# Substitutions in a minibinder against a glutaredoxin family protein

The target, a glutaredoxin family protein from Pseudomonadota: MSLTSSPTPSGSDALQFLIYSRSYCHLCEDLRGALLAALGETAARVEMVDVDADAALVAQYDELVPVLMGCDREGRWVQLCHYHLDEAALRKFLASR

The starting binder, 88 residues long: QNFSEEDFKEIVRELRKRGLPKKFVRMVKFEMRYMQRVGLSRETVRRIFETFFDSEELREAKDDREMLQLLSRLIDEGIEEQRRRLAQ

Modelled complex:
């Protein structure tokens, strides 16, 4: 049996975001805060994932951290921006859901 | 005066000269990009790193985590100090 992909997001249509991040990272917390502020009252799940706990994530994202990922309608994680919140990219993503 | 790319390179060189771990240096580079984004002056950044390099806490740090905790605190203090100066 081959390994399966990451677990399917929870069973609601709620917005789901993931931020690839690190410990003691001001820029990471800044991105998280900007995202939450931009979402306001919109219900969403935001998960912080420490890239340093996973060698594959380090290999892929080390130079890009922090990275904001959103889960699209098909359940695929897509990169929205990195370093700083791109509000236009977020609006486009939200409009496409 | 703004913190420039040349200032960035000088700080990275000093970190390497002191033999700090490559992972720590990489993390400091990310923090310096944050400092640039929030608009810290060259003088403020210089003080942060001078305090960091001269500190007893750095000499006593057991690992990268303690060094990052120290640097993070000094950055926060530097931001607040600069904000107070500009608000006068």

The site centres on the target loop running from R22 to C25 and the helix that follows, with H26, L27 and D30. Alongside lie the acidic D62 and E63 and a loop bearing Y83 and H84. The binder lays helix 2 across this surface, while helix 5 meets target Y24 and H26.

All structures and binding outcomes here come from prediction, and none has been measured. Each mutant is compared with the template, the best design up to that point.

## 1. L68F

L68F is predicted to bind more loosely than the template. Binder L68, on helix 5, rests against target Y24. Phenylalanine could in principle stack on that ring, but the mutant has no reliable pose, so crowding is only a possible explanation.

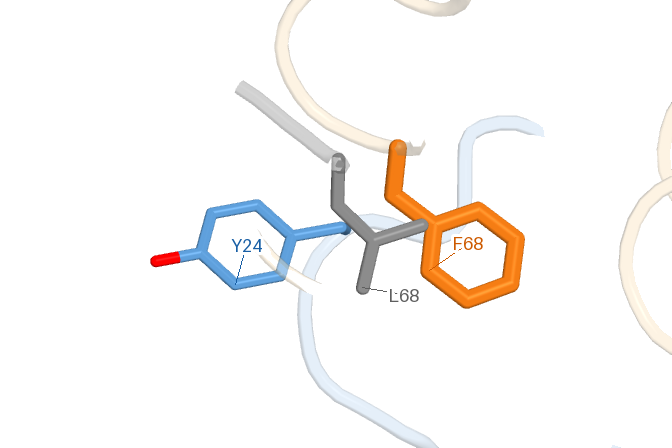
L68F beside target Y24, with the old side chain in gray, the new one in orange and target residues in blue. Here and below, any dashes link polar atoms that lie close in one sampled model; the text follows the consensus of the predictions, so the two can differ.

## 2. R26Y

With R26Y introduced, the computed affinity falls. Binder R26, on helix 2, forms a salt bridge with target D62, despite lying near the positive target R22. The mutant cannot be placed confidently, but a neutral tyrosine would necessarily give up that ion pair.

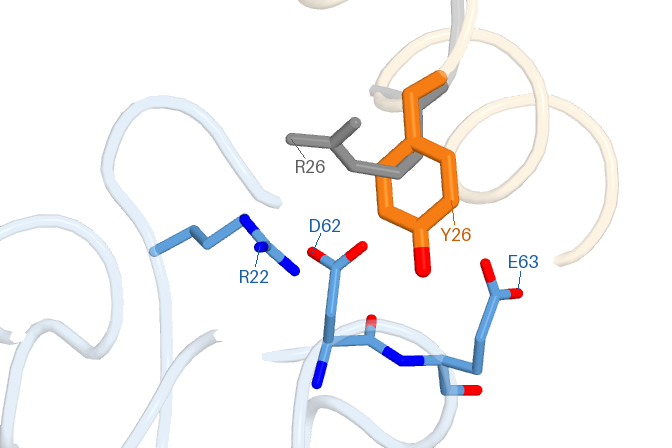
R26Y laid onto the template's pose, with target R22, D62 and E63.

## 3. E31H

Given E31H, the mutant is expected to fall short of the template. Binder E31, on helix 2, sits against target C25 and H26, hydrogen bonding to both the backbone and side chain of H26. The new pose is uncertain; an imidazole probably cannot reproduce what the carboxylate's two oxygens do.

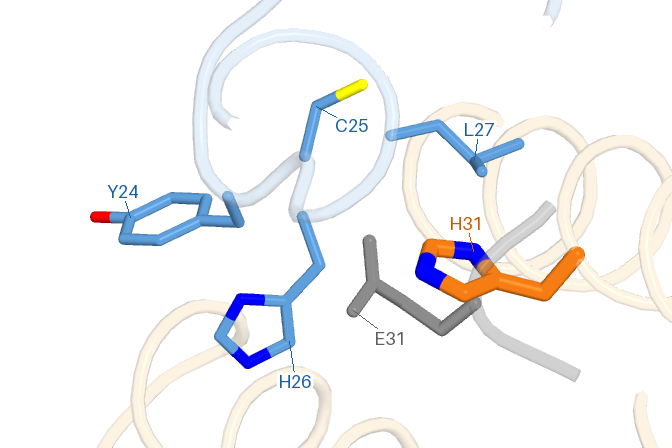
E31H with target Y24, C25, H26 and L27.

## 4. Q69S

With Q69S in place, the binder roughly matches the template in predicted binding. Binder Q69, on helix 5, lies against target Y24. Tolerance of serine suggests that this contact contributes little, although the mutant's pose is too uncertain to confirm it. The template keeps Q69.

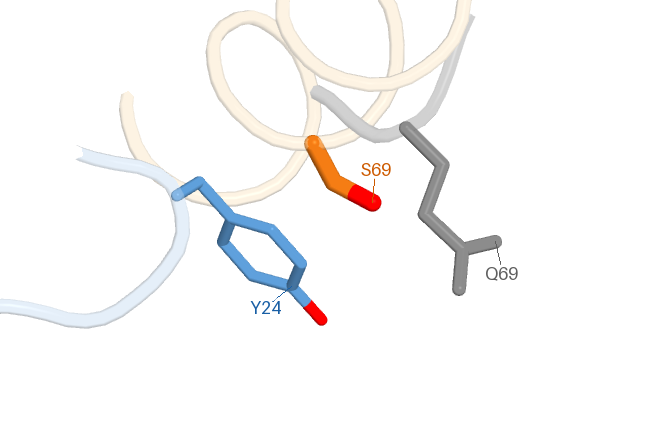
Q69S beside target Y24.

## 5. Q69L

Q69L comes out worse than the template in the prediction. Leucine might seem a natural partner for target Y24, yet no dependable pose emerges. Taken with serine, this hints that position 69 prefers a polar side chain.

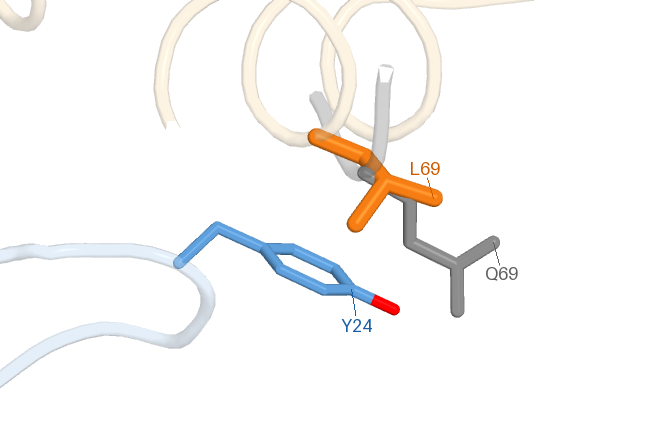
Q69L beside target Y24.

## 6. S72Y

S72Y produces tighter predicted binding. Binder S72, on helix 5, offers only a hydrogen bond to target H26. Tyrosine trades this for contact with target Y24, H26 and E29, plus a hydrogen bond to E29. The ring plausibly covers surface that serine cannot reach. This mutant becomes the template.

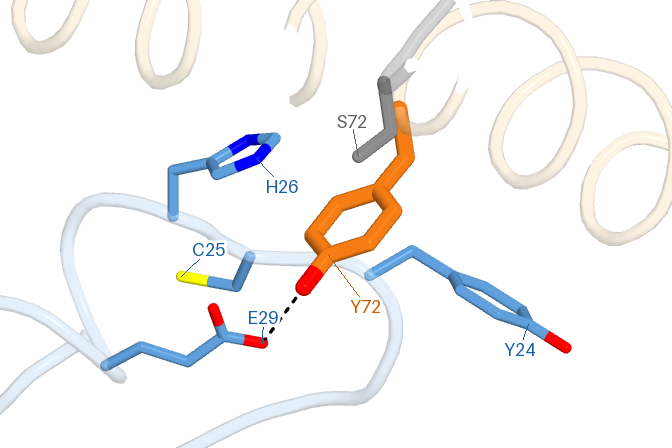
S72Y with target Y24, C25, H26 and E29.

## 7. Y72A

On introducing Y72A, the modelled affinity drops sharply. Alanine has neither the ring that lies against target Y24 and H26 nor the hydroxyl that reaches target E29. No trustworthy pose is found, but the loss supports a need for substantial packing here.

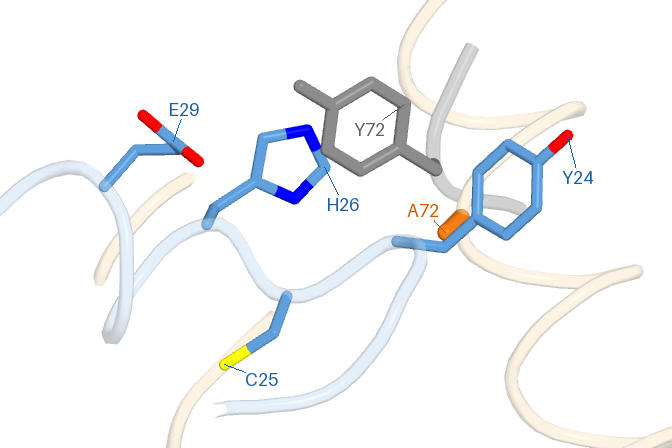
Y72A with target Y24, C25, H26 and E29.

## 8. E31L

The E31L mutant is expected to fall far short of the template. Its binding mode is unresolved, but leucine's side chain cannot make either of the glutamate's hydrogen bonds to target H26. As with histidine, the likely cost is the lost carboxylate.

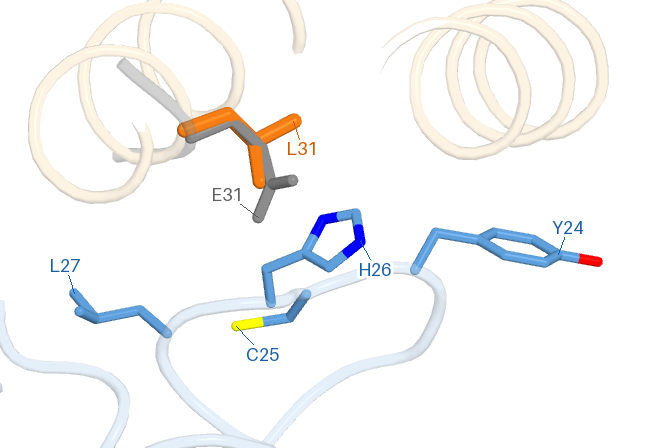
E31L laid onto the template's pose, with target Y24, C25, H26 and L27.

## 9. Y72R

With Y72R in place, the binder underperforms the template by a wide predicted margin. Arginine could in principle pair with target E29, but the model settles on no convincing pose. Length and charge seem poor replacements for an aromatic ring against target Y24 and H26.

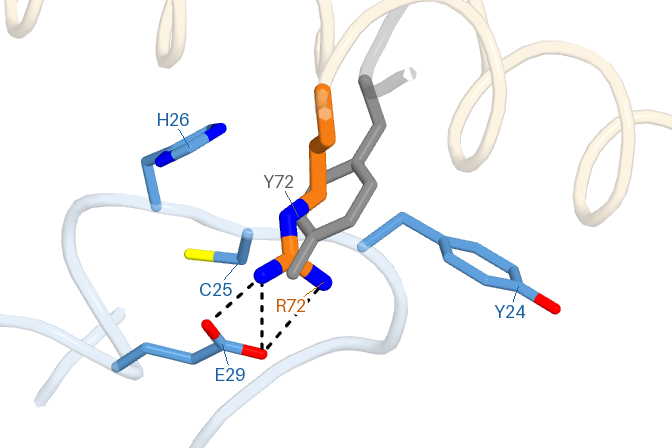
Y72R with target Y24, C25, H26 and E29.

## 10. F30N

Set against the template, F30N is predicted to bind far better. Binder F30, on helix 2, leans on target E63 and Y83. Asparagine instead touches target L27 and hydrogen bonds to the backbone of target V65, while binder R37 loses its hydrogen bond to target H84.

I read this as a small amide satisfying an exposed backbone group, which a phenyl ring cannot do. N30 joins Y72 in the template.

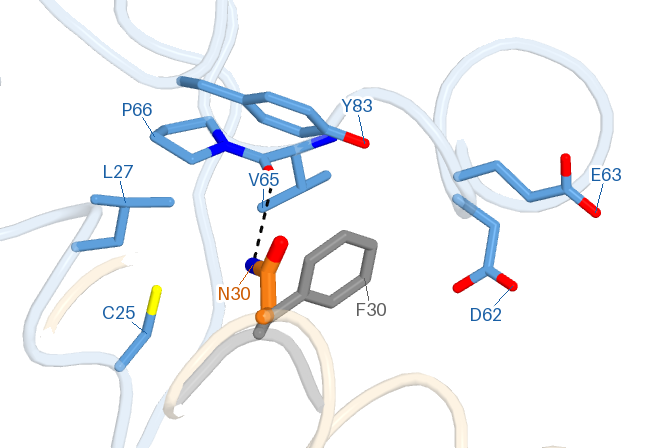
F30N with target residues including L27, E63, V65 and Y83.

## 11. R33G

R33G gives much looser predicted binding. Binder R33, on helix 2, rests on target Y83, whereas glycine keeps no consistent contact with the target. Glycine may also destabilize the helix, and the two effects cannot be separated here.

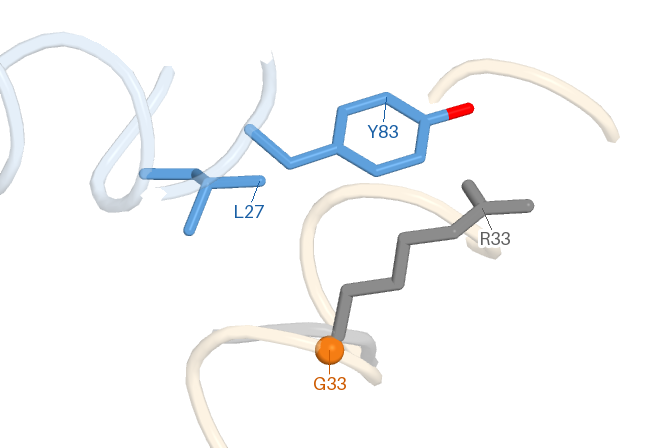
R33G with target L27 and Y83.

## 12. L68G

With L68G introduced, the computed affinity rises. The leucine's contact with target Y24 all but disappears, and helix 2 changes partners. Binder R26 moves its salt bridge from target D62 to D52, leaves target E63 and comes near target R22. Binder K23 gives up its own salt bridge to target D52 but stays in contact with it.

These contacts do not clearly explain the gain. Since phenylalanine was unfavourable, less bulk may let the binder settle more comfortably. G68 is carried into the template.

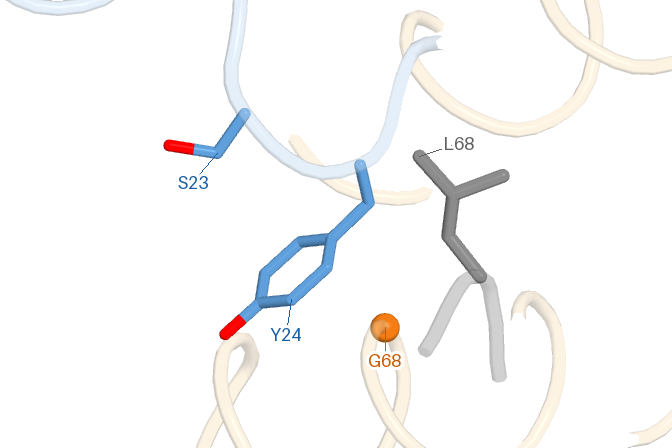
L68G with target S23 and Y24.

## 13. R26K

Given R26K, binding is expected to be far weaker than the template's. Binder R26 now bridges to target D52 and lies against target V58 and D62; lysine pairs with target D62 and E63 instead.

Elsewhere, binder M27 leaves target Y24, binder K29 loses its salt bridge to target E63, and binder N30 loses a hydrogen bond to target R22. New contacts, from binder E31 to the target L27 backbone and from binder Y34 and R37 to target D30, apparently do not compensate. Charge alone seems insufficient, and arginine's reach and broad guanidinium probably matter.

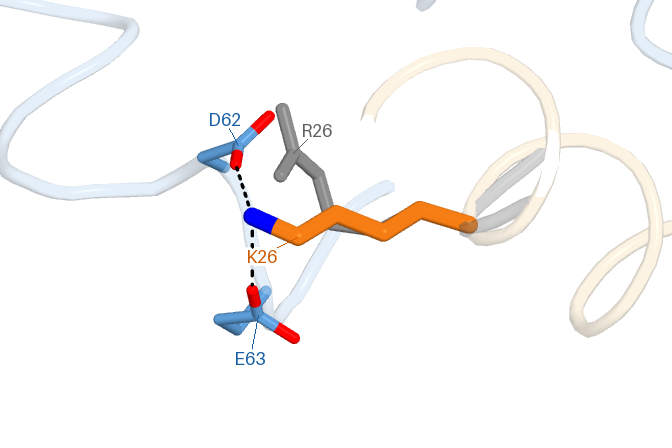
R26K with target D62 and E63, the template laid onto the mutant's pose.

## 14. Y72W

Carrying Y72W, the binder about matches the template in predicted binding. In the current template, Y72 contacts target Y24 and H26; tryptophan keeps both and adds target C25 and E29. An aromatic face seems to be what counts, with no evident benefit from extra area. Y72 stays.

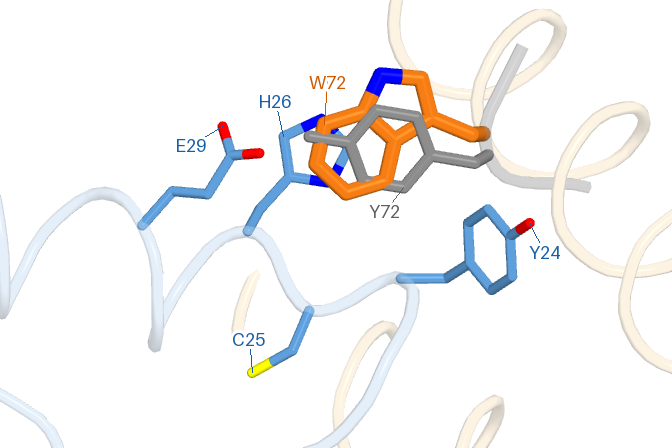
Y72W with target Y24, C25, H26 and E29.

## 15. R26E

The prediction places R26E below the template. Glutamate gives up the salt bridge to target D52 and sits against the like-charged target E63. Binder M27 shifts from target Y24 to R22, and the binder's K29 and N30 lose the same bonds as with lysine.

Binder K22 and K23 gain salt bridges to target E63 and D52, respectively. That may soften the loss, though the contacts leave it unclear why reversing the charge costs less than keeping it.

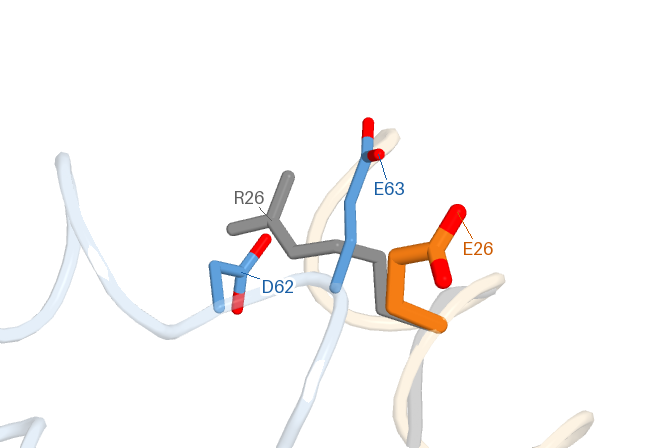
R26E with target D62 and E63, the template laid onto the mutant's pose.

## 16. R33Y

R33Y produces looser predicted binding than the template. Here binder R33 forms a salt bridge with target E63 and both hydrogen bonds to and lies against target Y83. Tyrosine retains only the packing, and binder K29 also loses its bridge to target E63. Together with glycine, this suggests that both packing and polar bonds contribute.

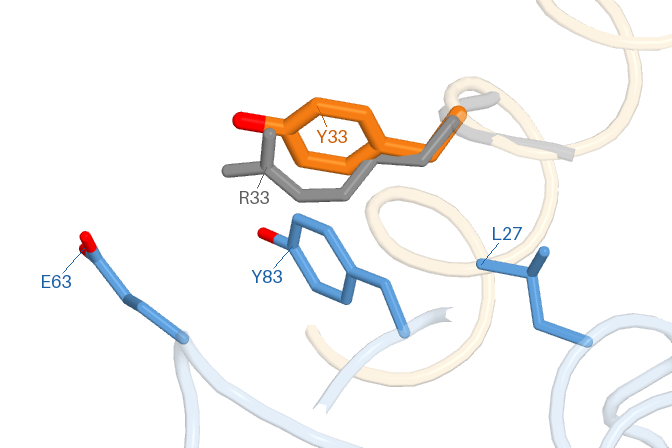
R33Y with target L27, E63 and Y83.

## The resulting design

The best design carries F30N+L68G+S72Y. It is predicted to bind far better than the start, with a confidently modelled interface.

Its sequence: QNFSEEDFKEIVRELRKRGLPKKFVRMVKNEMRYMQRVGLSRETVRRIFETFFDSEELREAKDDREMGQLLYRLIDEGIEEQRRRLAQ

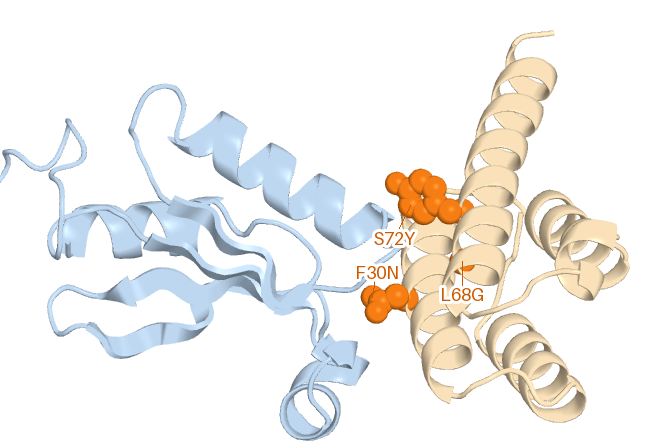
The whole final complex, with the target in pale blue, the binder in pale orange and the side chains that differ from the start as orange spheres.

## What the target wants from a binder

Around target H26, the predictions favour a glutamate at binder position 31, bonding to backbone and side chain, and an aromatic at 72, either tyrosine or tryptophan, that also covers target Y24. Binder Y34, I75 and D76 complete this patch, though they are untested.

Along helix 2, they favour asparagine at 30, bonding to target R22 and the V65 backbone, flanked by arginines at 26 and 33 that pair with target D52 and E63. On helix 5, beside target Y24, they favour minimal bulk at 68 and a polar residue at 69.

They argue against phenylalanine at 30 or 68, leucine at 69, and small or positively charged residues at 72. Every tested replacement of R26, E31 or R33 weakens predicted binding, even the seemingly conservative lysine at 26.